Student: The target is a CENP-V/GFA domain-containing protein from Ectocarpus.

Target sequence: MAETKRTLTCWCGDVEMELVGAPLASLHCHCVICQKWSGAPFQWLVLYKADKTSVVKGKDNITITRTSEDMERGRCKTCTSHLYNNRGGHIFAIPGVVIKGIRSEDRTIAEGFAPSAEIFYATRVQDTNRGLPTFDTVPTL

Starting minibinder: LRAEVNRRVKERYPDLYAEYEEYLAFPPPPDMDGLSEEAVEMLIVYVEIWKEVKREMAERAAQ

Predicted starting complex, target first:
Amino acid sequence: MAETKRTLTCWCGDVEMELVGAPLASLHCHCVICQKWSGAPFQWLVLYKADKTSVVKGKDNITITRTSEDMERGRCKTCTSHLYNNRGGHIFAIPGVVIKGIRSEDRTIAEGFAPSAEIFYATRVQDTNRGLPTFDTVPTL
Amino acid sequence: LRAEVNRRVKERYPDLYAEYEEYLAFPPPPDMDGLSEEAVEMLIVYVEIWKEVKREMAERAAQ
């Protein structure tokens, strides 16, 4: 069966990317970097293997910021929409809100993309009421 | 719930589980930028098994 393709775009439309298949995970990250980077209390991030992502328009219109040795965060040069976090060229974390078709008529997140956990919850600005498992950083054993 | 999830993760992914135990011997980083590659892999696996166990518990309660 052919894998599903989805498109994401920045606000202005100058950058487009394709995402292939199902995501590896979908999470809410409450860490301070994600909060300051997005300007939101947490960021909904959908994870893909890097080889399941590609820039199909505006490859030269992306500003890259390195927030650590292994993390590059990409924004549109024109409108500054956050497009991805690239961990070491292996995992891309995509803001769920920039993915086309992610919404349904019922104002629910498209099947397969709903967040399933709250990570780095220790730095949350407020408690959530979603009934998801919460981890102060990452799962412990 | 947690104990059962841990047991399944160890049973199905013994090498990853062992690597993650070593990772957890040190304080975890304060943010996602500091996560190791194995911590990300474990996060993906752990959450999937958590959902599986929760689903099975709900099914038993409905019988």

Tutor: All structures and binding outcomes here are computed predictions, not measurements.

Student: What does M32E/M42I do to the binder?

Tutor: It is predicted to destabilize the complex. The binder's loop residue Met32 nestles against target Cys29, Cys31, Cys34, Leu45 and Phe120. Glutamate only grazes this largely nonpolar patch, probably because burying a charge is costly. Ile42 in helix 3 reaches target Pro139 and Leu141, but the whole binder shifts. The starting design remains the current lead.

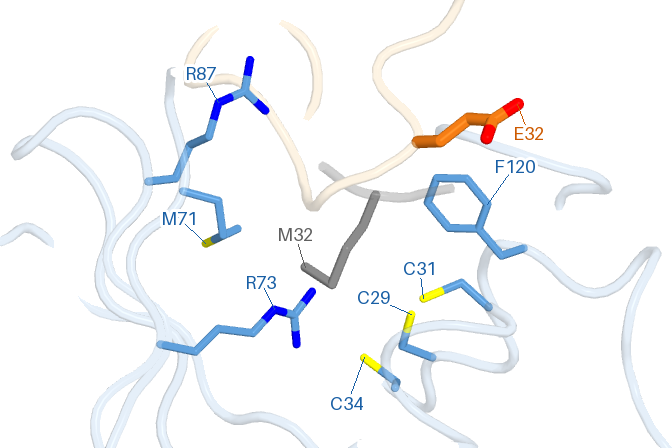
M32E, with the old side chain gray, the new one orange and target residues, including Cys29, Cys31 and Phe120, blue. In every panel, a dashed line is a polar contact in that particular model; the discussion ignores those that don't recur across predictions.

Student: And V40G/I44L, in helix 3?

Tutor: The modelled interface deteriorates. Glycine gives up Val40's contact with target Arg87 and may loosen the helix. Ile44 rests against target Leu24, which leucine only brushes.

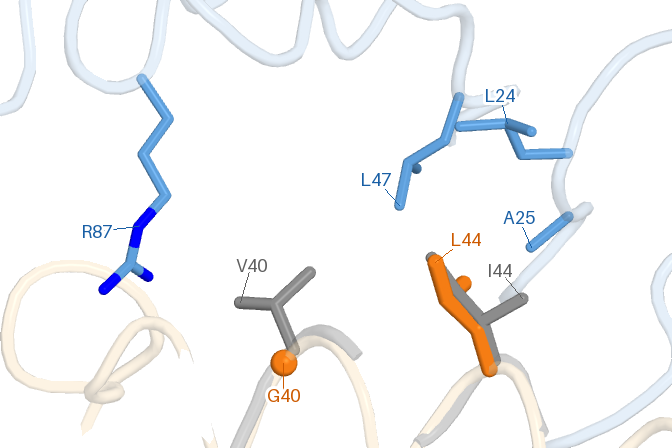
V40G/I44L beside target Leu24, Ala25, Leu47 and Arg87.

Student: How does Y17W/Y20W/M32I fare?

Tutor: Predicted binding is about unchanged, so it is not kept. In helix 2, Trp17 still meets target Leu141, and Trp20 preserves the hydrogen bond to the backbone of target Pro139. Ile32 retains target Cys29, Cys31 and Phe120, suggesting that another hydrophobic residue can serve there.

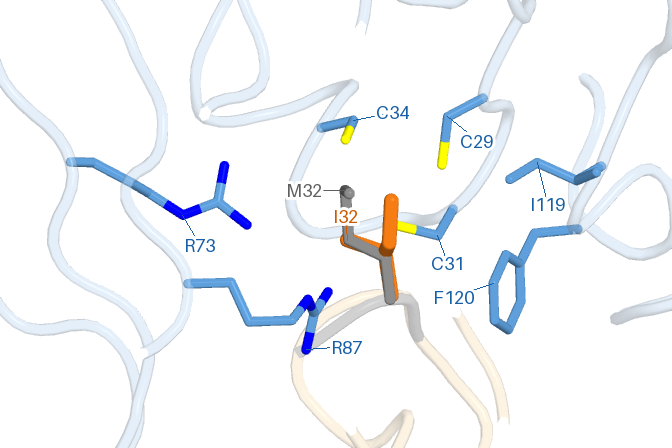
M32I near target Cys29, Cys31, Cys34 and Phe120.

Student: What about R2T/M32E/W50R?

Tutor: This mutant is expected to be a weaker binder. Thr2 in helix 1 loses arginine's hydrogen bond to target Thr140, and Glu32 keeps only target Phe120. In helix 3, Arg50 trades tryptophan's contact with target Phe135 for a hydrogen bond to the backbone of target Gly131. Any of these could contribute.

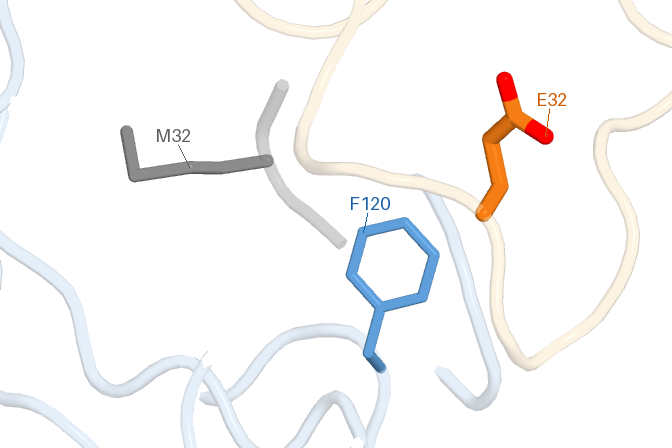
M32E beside target Phe120, with the old binder laid onto the new pose.

Student: What happens with Y17W/L35F?

Tutor: A predicted loss, and the binder cannot be placed reliably, so its new contacts are unknown. Leu35 in the loop lies against target Phe120 and Val138 in the current lead. Since Y17W is tolerated in an earlier mutant, Phe35 is the likelier cause.

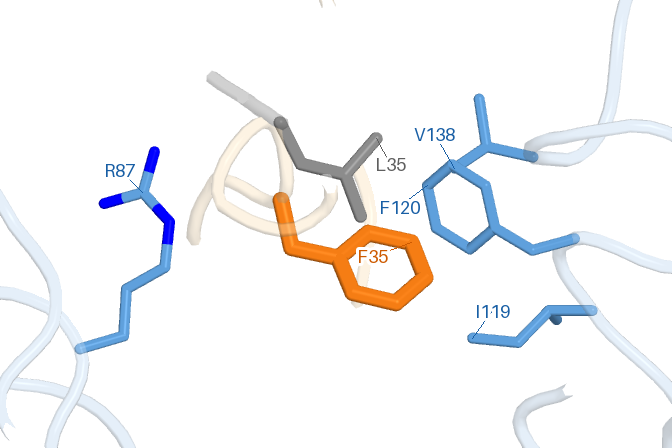
L35F with target Arg87, Ile119, Phe120 and Val138.

Student: And D33N/V47L?

Tutor: The modelled interface holds level, and the current lead stays. The loop's Asp33 forms a salt bridge with target Arg73 and a hydrogen bond to target Thr67. Asparagine hydrogen-bonds to both, which may make up for the missing charge. In helix 3, Leu47 touches target Ala117 where valine touches target Ser116.

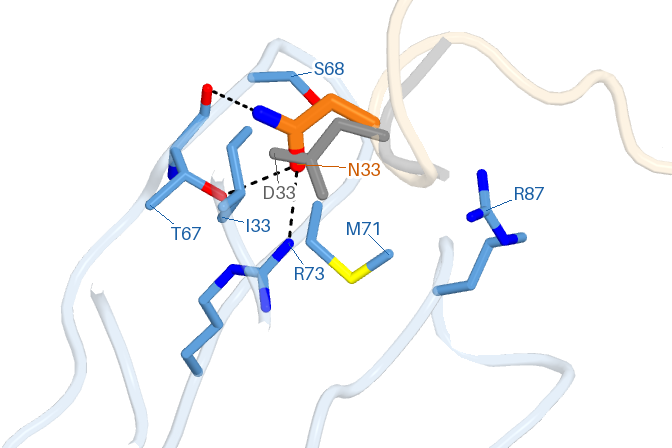
D33N among target Thr67, Ser68 and Arg73.

Student: What does D33S/L35T do to the loop?

Tutor: It is predicted to destabilize the complex, leaving the binder's placement uncertain. Serine cannot form aspartate's salt bridge, and threonine offers less nonpolar surface than leucine, but there are no dependable contacts to confirm either explanation.

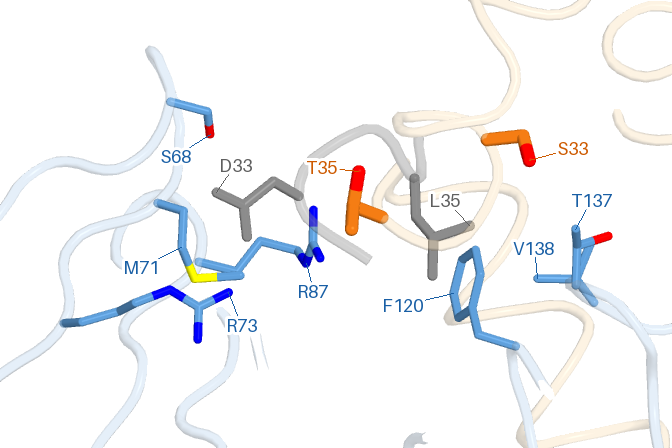
D33S/L35T laid onto the earlier design's pose, near target Arg73, Arg87, Phe120 and Val138.

Student: How about Y17E/W50E?

Tutor: Weaker binding is expected, again without a trustworthy arrangement. Tyr17 covers target Leu141, and Trp50 covers target Pro133 and Phe135. Charged glutamates presumably suit these nonpolar partners poorly.

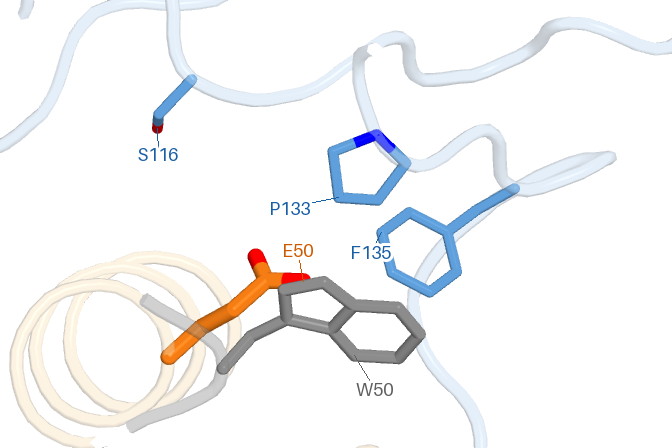
W50E near target Ser116, Pro133 and Phe135.

Student: And Y17W/L35W/K51Y?

Tutor: The modelled interface deteriorates. Trp17 keeps target Leu141, Trp35 adds target Ile119, and Tyr51 in helix 3 gains a hydrogen bond to the backbone of target Ser116. Elsewhere, though, binder Asn6, Leu24 and Trp50 lose target Leu141, Thr140 and Phe135, respectively. Accommodating the new rings may cost more than they contribute.

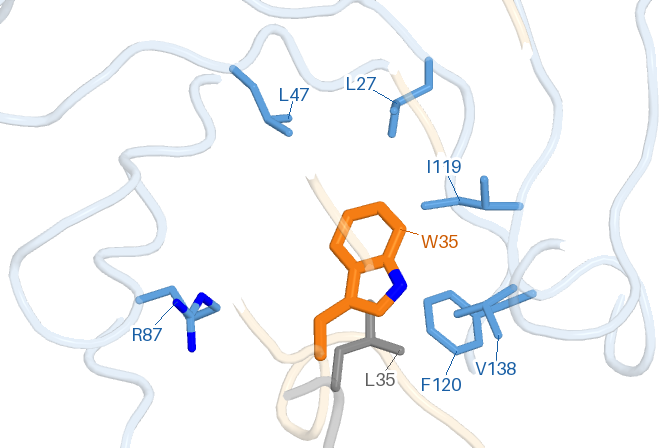
L35W beside target Arg87, Ile119, Phe120 and Val138.

Student: What comes of Y17F/Y20I, in helix 2?

Tutor: That pair gives a predicted loss. Phe17 still meets target Leu141, but Ile20 scarcely reaches target Pro139 and cannot donate tyrosine's hydrogen bond to its backbone. The tolerated Trp20 keeps that bond, so this position seems to prefer a ring with a donor.

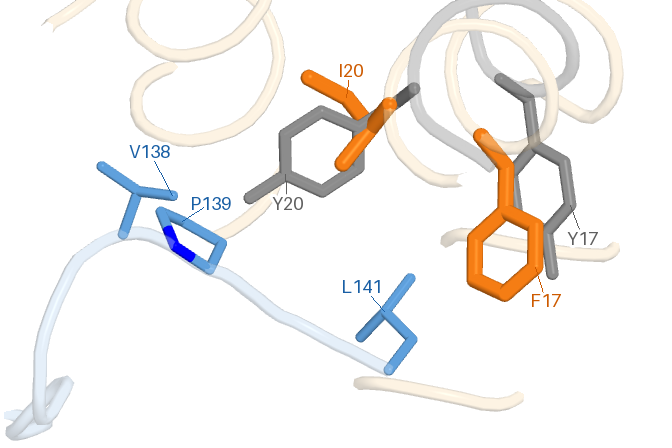
Y17F/Y20I with target Val138, Pro139 and Leu141.

Student: And P30A/D31Q/L35P, in the loop?

Tutor: It is expected to be a weaker binder. Ala30 loses proline's faint contacts, and Gln31 loses aspartate's packing against target Cys31 and Ile33. Pro35 keeps the backbone hydrogen bond to target Arg87, but binder Met32 slips away from target Cys29 and Cys31. Moving a proline plausibly reshapes the loop.

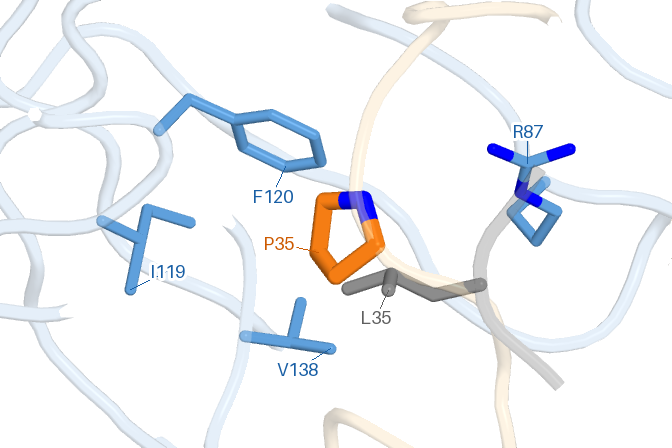
L35P near target Arg87, Ile119 and Phe120, with the old binder laid onto the new pose.

Student: What about V5T/Y17W/L35M?

Tutor: There is no clear predicted change, and it is not carried forward. Position 5 in helix 1 makes no lasting contact either way, and Trp17 keeps target Leu141. Flexible, nonpolar Met35 reproduces leucine's contacts with target Arg87, Phe120 and Val138.

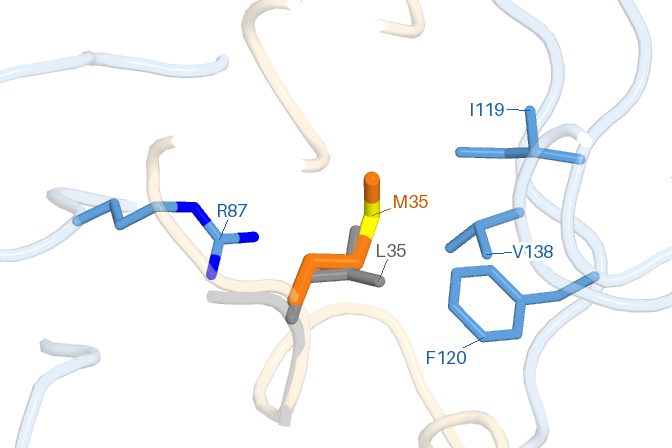
L35M beside target Arg87, Phe120 and Val138.

Student: How does L24I/L43F do?

Tutor: It is predicted to destabilize the complex. Ile24 in helix 2 keeps target Leu141 but loses Thr140. In helix 3, Phe43 gives up leucine's contact with target Leu27 and reaches target Phe135 and Val138. Binder Trp50 meanwhile loses Phe135, so the ring may disturb neighboring packing.

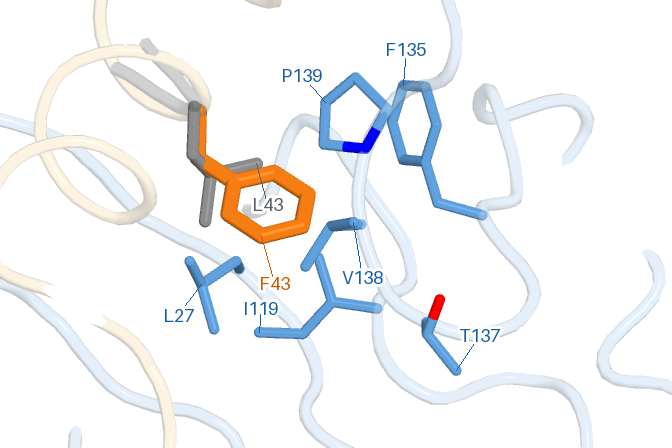
L43F among target Leu27, Ile119, Phe135 and Pro139.

Student: And D31S/L43I?

Tutor: The modelled interface improves, and this becomes the current lead. Ser31 keeps target Cys31 but not Ile33, while Ile43 touches target Val138 in place of Leu27, Ile119 and Pro139. Binder Tyr46 and Val47 gain target Leu141 and Leu27, respectively, yet Met32 loses the target cysteines. These contacts don't readily explain the gain.

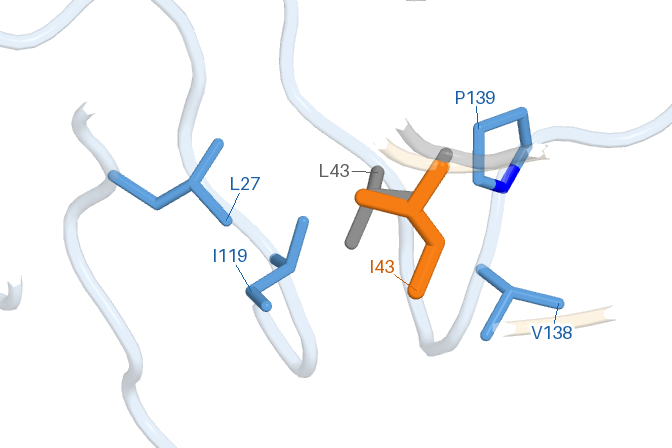
L43I with target Leu27, Ile119, Val138 and Pro139.

Student: What does R2Y/D33S/E37H do to that design?

Tutor: It brings a large predicted loss. Salt bridges disappear between Asp33 and target Arg73, and between Glu37 in helix 3 and target Arg87. Tyr2 hydrogen-bonds to the backbone of target Thr134 instead of to Thr140 and Leu141. Removing acidic partners from both target arginines is a plausible cause, though no replacement is isolated.

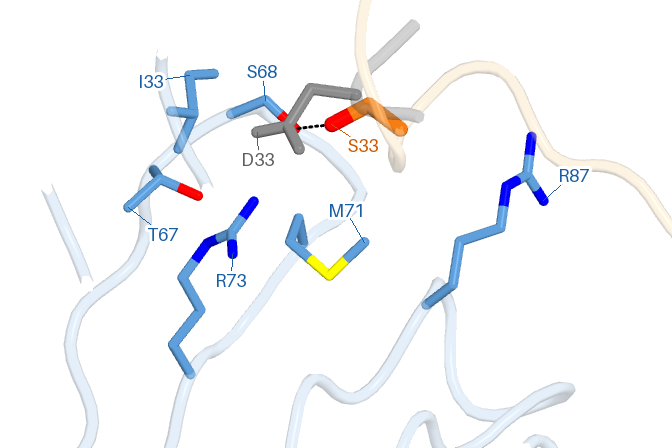
D33S near target Thr67, Ser68, Arg73 and Arg87.

Student: And K10R/I43L?

Tutor: This is expected to be a stronger binder and becomes the current lead. The restored Leu43 regains target Leu27, Ile119 and Pro139, a nonpolar group that seems to suit its shape. Position 10 in helix 1 has no persistent contact before or after, though an indirect effect is possible. This hints that the previous gain owes more to Ser31, which stays, than to Ile43.

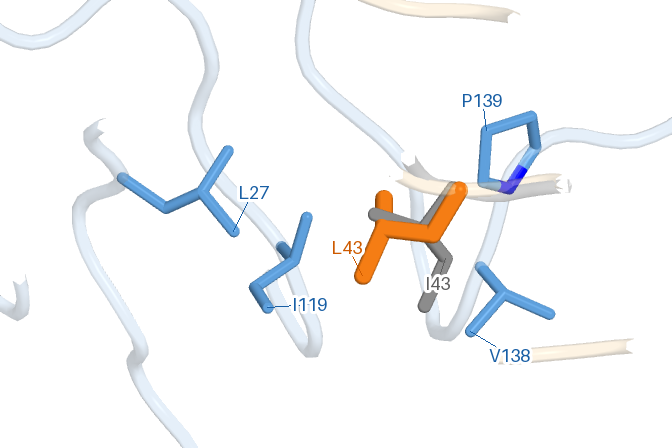
I43L among target Leu27, Ile119, Val138 and Pro139.

Student: What about F26M/E38L/Y46F?

Tutor: It is predicted to stabilize the complex, and all three replacements are kept. In helix 3, Phe46 retains target Phe135 and exchanges target Pro139 and Leu141 for Pro133, a nonpolar setting that may suit a ring without a hydroxyl. Binder Arg2 moves from target Thr140 to Thr134 and Phe135. Positions 26 in the loop and 38 in helix 3 have no stable target contact in either form, but Phe46 cannot be credited alone.

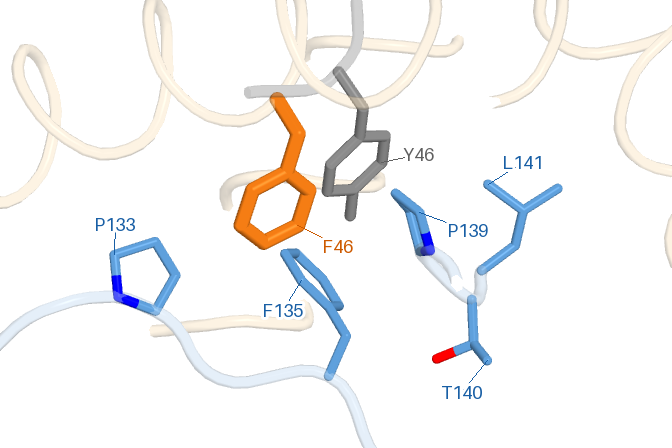
Y46F beside target Pro133, Phe135, Pro139 and Leu141.

Student: Which design is best overall?

Tutor: That one, carrying K10R/F26M/D31S/E38L/Y46F. It is expected to be a far stronger binder than the start, and its interface is modelled with confidence.

Final sequence: LRAEVNRRVRERYPDLYAEYEEYLAMPPPPSMDGLSELAVEMLIVFVEIWKEVKREMAERAAQ

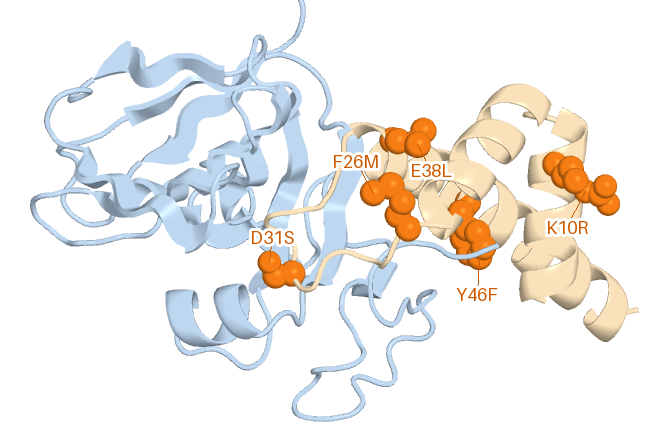
The final complex, with the target pale blue, the binder pale orange and side chains that differ from the start as orange spheres.

Student: So what does this target want from a binder?

Tutor: In the binder's loop, the predictions favor a hydrophobic residue at 32, methionine or isoleucine, against the target's cysteines and Phe120. They favor aspartate or asparagine at 33, facing target Thr67 and Arg73, and leucine or methionine at 35, whose backbone bonds to target Arg87. Serine appears to suit 31.

In the helices, they favor an aromatic hydrogen-bond donor at 20 for the backbone of target Pro139, with an aromatic at 17 and leucine at 24 against target Leu141. Binder Val40, Leu43, Ile44, Phe46 and Trp50 supply a nonpolar face.

They disfavor charges at 17, 32 or 50, serine at 33, aromatics, threonine or proline at 35, glycine at 40 and phenylalanine at 43. Each of these comes from a mutant with several replacements, so the individual preferences remain inferences.